# Designing a minibinder against a DUF892 family protein

The target was a DUF892 family protein from Actinomycetota.

Target sequence: MNTSPSIDSILEGVIMTIDDEIIPALDNPKAHASAQMIQSLLQGLRQTLPVFDASLVDEHNDMIRTLRDAAAALGDAAGPAADRVRERAQTFGSWSDLPAPSDRDDVVAAHTELGRAIEASFLDLDELQRAGVGAADDAVQVIRTHLGPRYVREAATIMVGEGMLGRN

Starting binder: MAQLIYNIYLEIFELQIKTESLSELVEEVKKLIKESFPDVKVDDDKIEEIVRKYYSPLGLGLSAMKIMLALYDLVEELKEEQEKQ

Co-folded model of the target and the binder:
């Protein structure tokens, strides 16, 4: 159901009010910087919303493959963190790709669950890296590669692109 | 001061993309904090604890904000402790 005003218009109004009424009244440097960081994140949401639904299917299928591929790169490494990475690959890697229309709420819930699995495996791989497991380096890069497009979009709104994205 | 906090936040965001591992990010944030607050002795283990506590690969902007705000609180707490000595 569409809101009236639109979601983007609401976000714009909130950002403008923070800028026009709140920031000028703040004397505390931490509060001032916090408001600026919040505005930056809200601008990022305005850029993400138009493409969110269009990308749900591809991200769902990409996350399933990413969990499989990170475990494959990790290989036979021992230990509870490695076991958890492989267990997630078995559990979520056996999920079906999204081939047919599904209830949007179910697609969003699955996307959230897959995202949490990606995050948990990344942190387990960090633990393995700190323990000197060389295979975890490749597994981390599998995850970073699949998240790369998300990082590019986020940087375009946060960094204005000069330090991270280049101008050429 | 507000501008300094915001600039460090942007540098933390950029470091999350540039570094190849969370451990490398931790080391770069240690350097950044020491350069940004040279008169405050900040415990390396506390910096690592904060970075690892708030890091998420899924939302680098939100992670950078949480990391910076927690680090600023740590720096301010340590400034107060140093002034009491």
């Amino acid at each position: 159901m569409n809101t009236s005003p639109s979601i983007d218009s609401i976000l714009e109004g909130v950002i403008m009010t923070i800028d026009d009424e709140i920031i000028p009244a703040l004397d505390n440097p931490k509060a001032h910087a916090s408001a600026q960081m919040i505005q930056s994140l809200l601008q990022g949401l305005r850029q993400t919303l138009p493409v969110f639904d269009a990308s749900l299917v591809d991200e769902h299928n990409d996350m399933i493959r990413t969990l499989r591929d990170a475990a494959a790169a990790l290989g036979d490494a021992a230990g509870p963190a490695a076991d958890r990475v492989r267990e997630r690959a078995q559990t979520f890697g056996s999920w079906s790709d999204l081939p047919a229309p599904s209830d949007r709420d179910d697609v969003v819930a699955a996307h959230t669950e897959l995202g949490r699995a990606i995050e948990a495996s990344f942190l387990d791989l960090d633990e393995l890296q700190r323990a000197g497991v060389g295979a975890a380096d490749d597994a981390v890069q599998v995850i970073r590669t699949h998240l790369g497009p998300r990082y590019v979009r986020e940087a375009a709104t946060i960094m204005v692109g000069e330090g991270m994205l280049g101008r050429n | 001061m507000a501008q300094l906090i915001y600039n460090i936040y942007l540098e933390i965001f950029e470091l999350q993309i540039k570094t190849e591992s969370l451990s490398e990010l931790v080391e770069e944030v240690k350097k950044l904090i020491k350069e940004s607050f040279p008169d405050v002795k900040v415990d390396d283990d506390k910096i690592e604890e904060i970075v690892r506590k708030y890091y998420s690969p899924l939302g680098l902007g939100l992670s950078a904000m949480k990391i910076m705000l927690a680090l600023y609180d740590l720096v301010e707490e340590l400034k107060e402790e140093q002034e009491k000595q």

Nothing was measured: all structures and effects on binding are computed predictions.

1. The first mutant changed binder Y to E at position 9 and L to F at 22. Y9, in helix 1, had packed against target M37 and I158 and hydrogen-bonded to S40; L22 had touched target D126. The mutant was predicted to lose much affinity. F22 still met D126, but E9 only grazed the target, suggesting that a charged side chain replaced the ring poorly on this greasy patch.

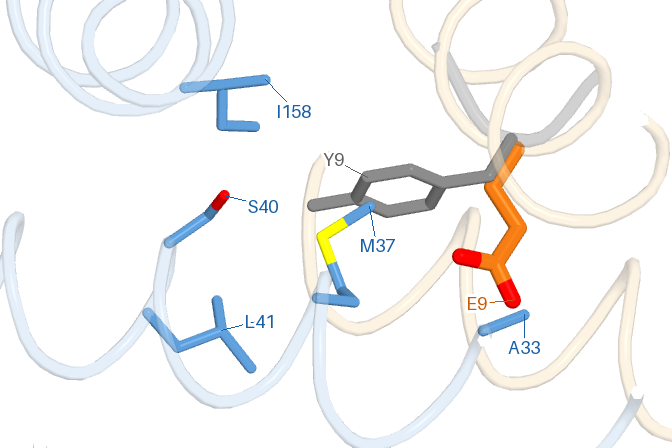
Y to E at position 9 near target M37, S40 and I158, with the old side chain gray, the new orange and target residues blue. These views use one predicted model apiece and draw its polar contacts as dashes; a bond that most other predictions lack is treated as absent in the text.

2. Next came E to M at position 14 and G to N at 59, where the old residues had brushed target M159 and E154, respectively. Following these edits, predicted binding was enhanced, and this mutant became the current lead. M14 grazed target A155 and N59 grazed E154, so the contacts did not explain the gain.

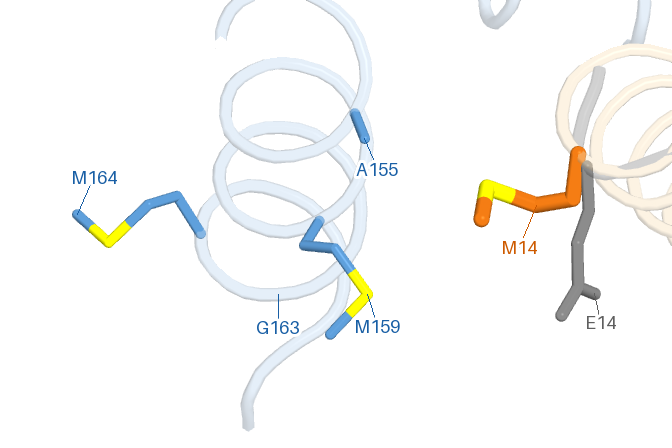
E to M at position 14, near target A155 and M159.

3. This mutant combined M to E at position 14, N to G at 59, S to N at 23 and E to K at 35. S23 had skimmed target D126 and R130; E35 had no lasting contact. With these introduced, the model showed looser binding. The new residues hardly engaged the target, and undoing the previous pair of edits was a plausible cause.

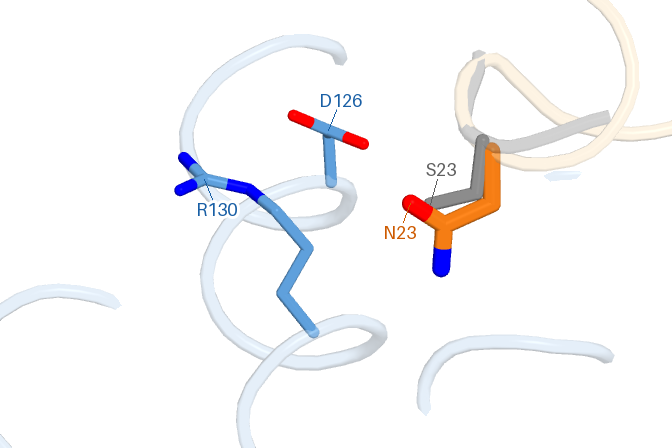
S to N at position 23, near target D126 and R130.

4. The edits were L to F at position 10, I to V at 17, E to W at 20 and D to S at 73. L10 had touched target I158 and E162, I17 had met R144 and Y151, E20 had grazed R144, and D73 had paired with K30. The mutant was predicted to keep about the current lead's affinity. W20 spread across target Q141, R144 and T145, while S73 traded a salt bridge for a hydrogen bond, so gains and losses may have cancelled.

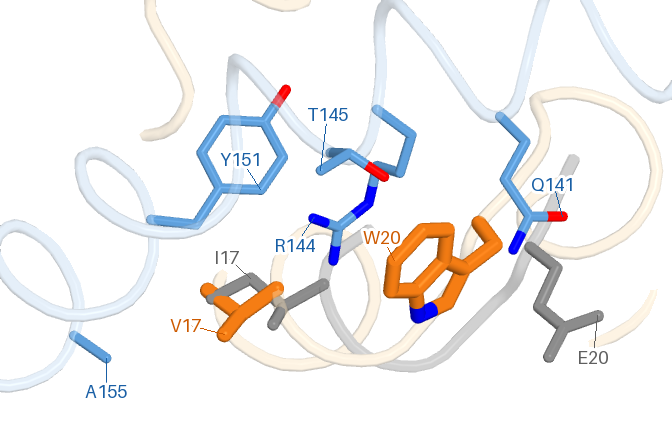
I to V at position 17 and E to W at 20, near target Q141, R144, T145 and Y151.

5. K became E at position 18, which had no stable target contact, and S became N at 56, a loop position hydrogen-bonded to target E119. Afterward, predicted binding was essentially unaltered. N56 only brushed E119, suggesting that the bond was dispensable.

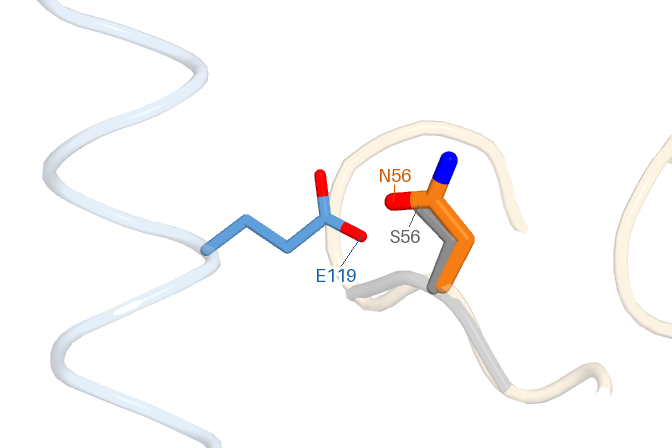
S to N at position 56, beside target E119.

6. Y became F at both positions 6 and 9. Y6 had rested on target Q36, M37 and E162, and Y9 on M37, with its bond to S40. With both introduced, modelled binding held steady. Each ring stayed on M37 although the S40 bond vanished, so the hydroxyls apparently contributed little.

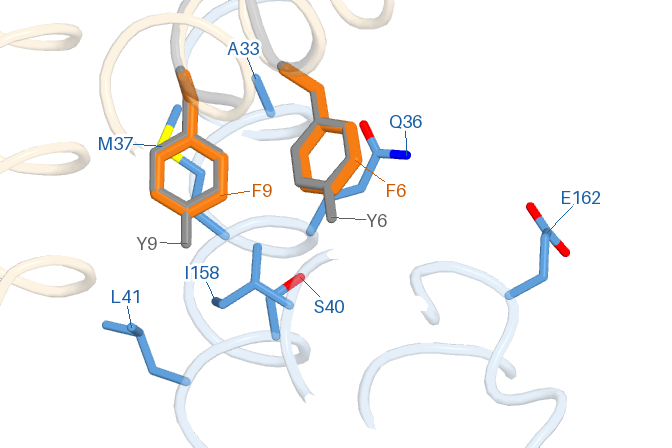
Y to F at positions 6 and 9, near target Q36, M37 and S40.

7. The edits were M to Y at position 14, beside target A155, and L to Y at 58, which had contacted target G115, E119, L147 and R150. This mutant was expected to roughly match the current lead's affinity. Y14 reached target I158, and Y58 hydrogen-bonded to H146 but left E119. Both sites seemed to tolerate rings without rewarding them.

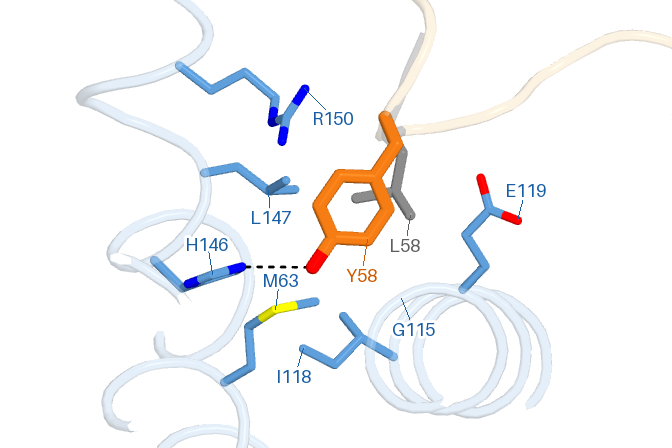
L to Y at position 58, near target G115, H146, L147 and R150.

8. This mutant carried F to A at position 13, R to Q at 52, M to R at 65 and Y to A at 72. F13 had covered target E154, A155 and I158; R52 had paired with D126; M65 had touched M37 and L41; and Y72 had touched K30. Following these edits, predicted binding was reduced. A13 kept only I158, R65 exchanged L41 for a bond to target S34, and Q52 and A72 disengaged. Any of these losses could have mattered.

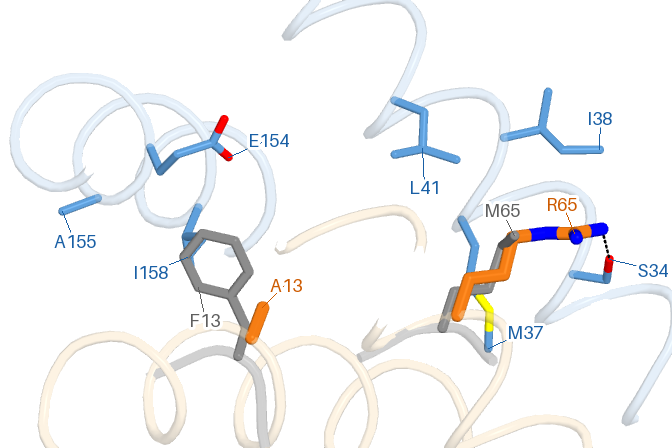
M to R at position 65 and F to A at 13, near target S34, M37, L41 and I158.

9. Y became T at position 6, over target Q36, M37 and E162, and D became E at 73, opposite target K30. With these in place, computed binding stayed about level. E73 preserved the salt bridge and T6 made only glancing contact, suggesting that position 6 needed no ring.

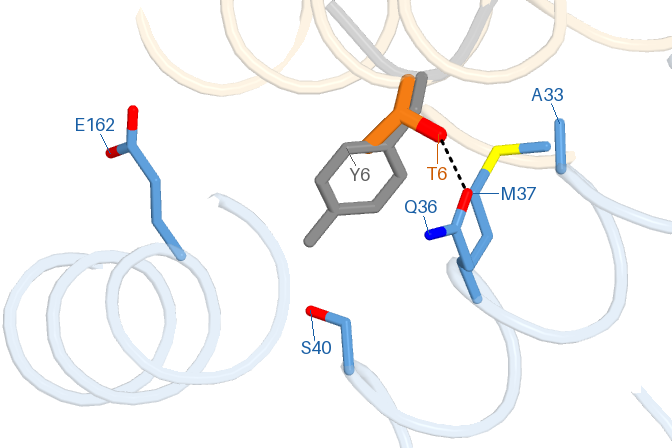
Y to T at position 6, near target A33, Q36 and M37.

10. The edits were Y to W at position 9, L to K at 10, S to N at 56 and L to T at 78. Y9 had contacted target M37 and S40, L10 had met I158 and E162, and S56 had bonded to E119; L78 had no steady partner. The mutant was predicted to gain affinity and became the current lead, keeping all four edits. W9 spanned target M37, S40, L41 and I158, while K10 packed against M159 and formed a salt bridge with E162. Broader nonpolar cover and charge pairing probably helped, though neither was tested alone.

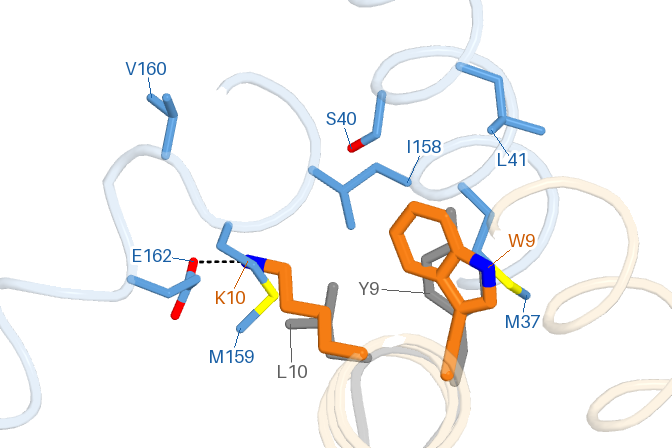
Y to W at position 9 and L to K at 10, near target M37, L41, I158 and E162.

11. Next came W to N at position 9, M to W at 14, Q to M at 16 and D to E at 73. Besides W9's broad footprint, M14 had touched target M159, Q16 had grazed R144, and D73 had paired with K30. After these edits, predicted binding was sharply reduced. W14 reached target A155 and I158, but N9 retained only M37, again pointing to a need for nonpolar bulk there.

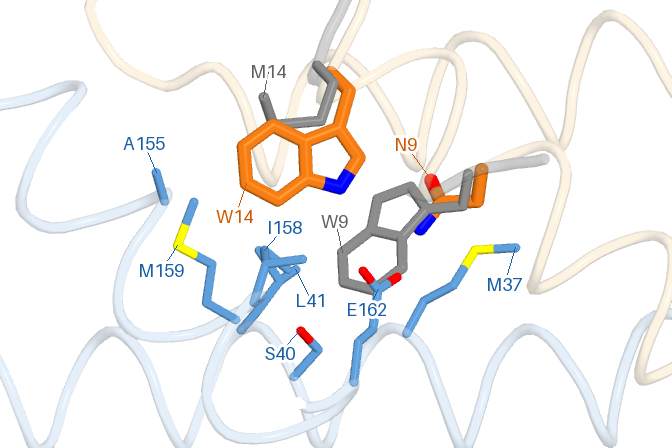
W to N at position 9 and M to W at 14, near target M37, L41 and I158.

12. This mutant combined K to D at position 10, I to V at 17, N to L at 56 and L to Y at 60. K10 had paired with target E162, I17 and L60 had packed against Y151, and N56 had brushed E119. With these introduced, the model showed looser binding. D10 and L56 lost contact, and Y60 lost a backbone bond to target E154. Repulsion between D10 and E162 may have contributed.

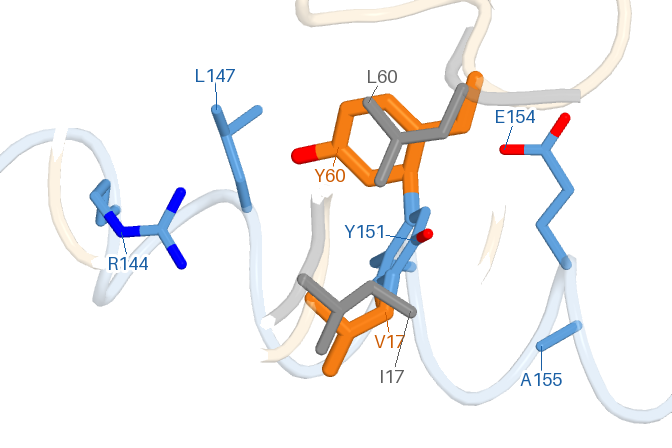
L to Y at position 60 and I to V at 17, near target R144, Y151 and E154.

13. The edits were A to G at position 2, L to Y at 22, P to L at 57 and M to Q at 65. A2 had touched target P29 and H32; L22, D126; P57, E119, F122 and Y151; and M65, M37 and L41. The mutant was predicted to lose considerable affinity. L57 gained packing but lost the backbone bond to Y151, G2 loosened, Q65 left L41, and binder R52 no longer paired with D126. Removing proline may have unsettled the loop, though the cause was not isolated.

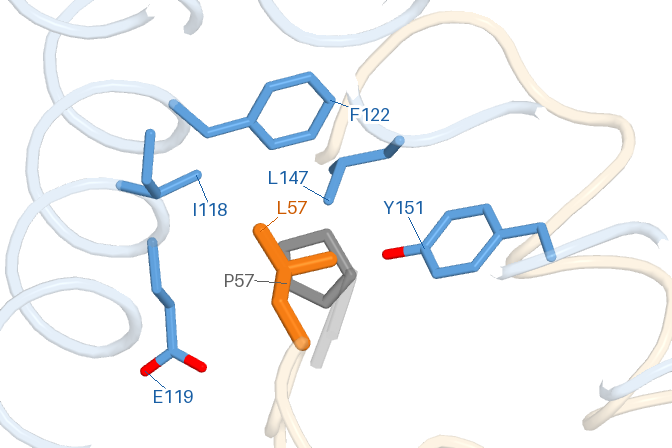
P to L at position 57, near target E119, F122 and Y151.

14. I became Y at position 17, against target R144 and Y151, and Y became L at 72, against target K30. Following these edits, predicted binding was reduced. Both kept their partners, but binder P57 lost its bond to Y151, perhaps because the larger Y17 crowded that residue.

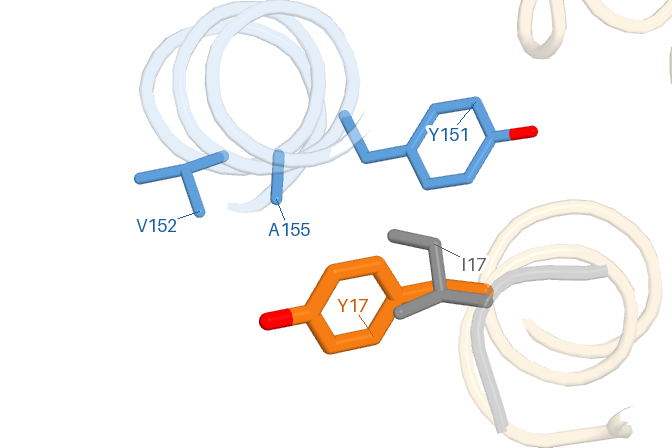
I to Y at position 17, near target Y151 and A155.

15. This mutant carried W to F at position 9, L to N at 58, M to F at 65 and E to M at 76. W9 and M65 had shared target M37 and L41, L58 had touched G115, E119 and L147, and E76 had no lasting partner. With these introduced, modelled binding was far looser. F65 added target I38, but F9 gave up S40 and L41. N58 traded packing for hydrogen bonds to target G115 and R150, which probably did not repay the lost nonpolar contact.

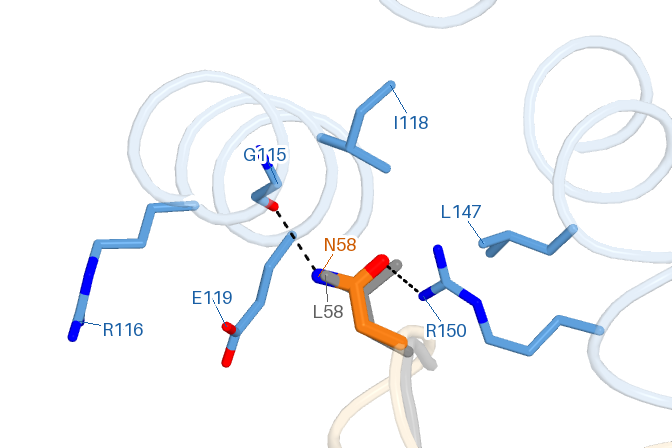
L to N at position 58, near target G115, L147 and R150.

The best design was mutant 10, predicted to bind far better than the start, with a confidently modelled interface. It carried W9, K10, M14, N56, N59 and T78.

Final binder: MAQLIYNIWKEIFMLQIKTESLSELVEEVKKLIKESFPDVKVDDDKIEEIVRKYYNPLNLGLSAMKIMLALYDLVEETKEEQEKQ

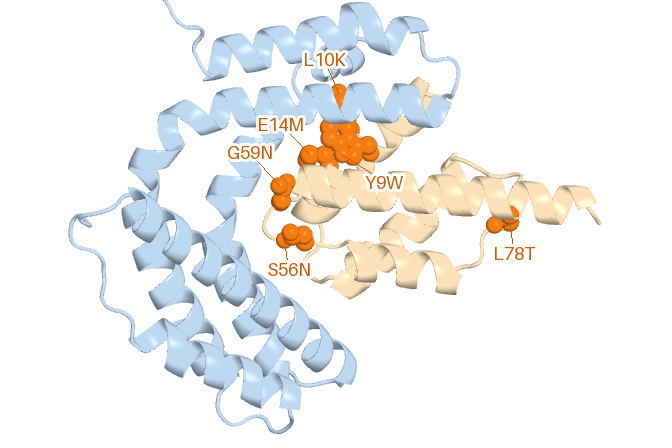
The final complex, with the target pale blue, the binder pale orange and the changed side chains as orange spheres.

The predictions favored nonpolar cover over target M37, L41, I158 and M159, supplied by a large aromatic at binder position 9, preferably W, along with F13, M14 and M65. They also favored I17 and L60 against target Y151, P57 against F122 and L58 against L147. Binder K10, R52 and an acid at 73 complemented target E162, D126 and K30, while positions 6 and 56 appeared tolerant. Although most evidence came from combined edits, the predictions argued against polar or charged replacements at 9, 58 and 65, an acid at 10, a bulky ring at 17 and the loss of proline at 57.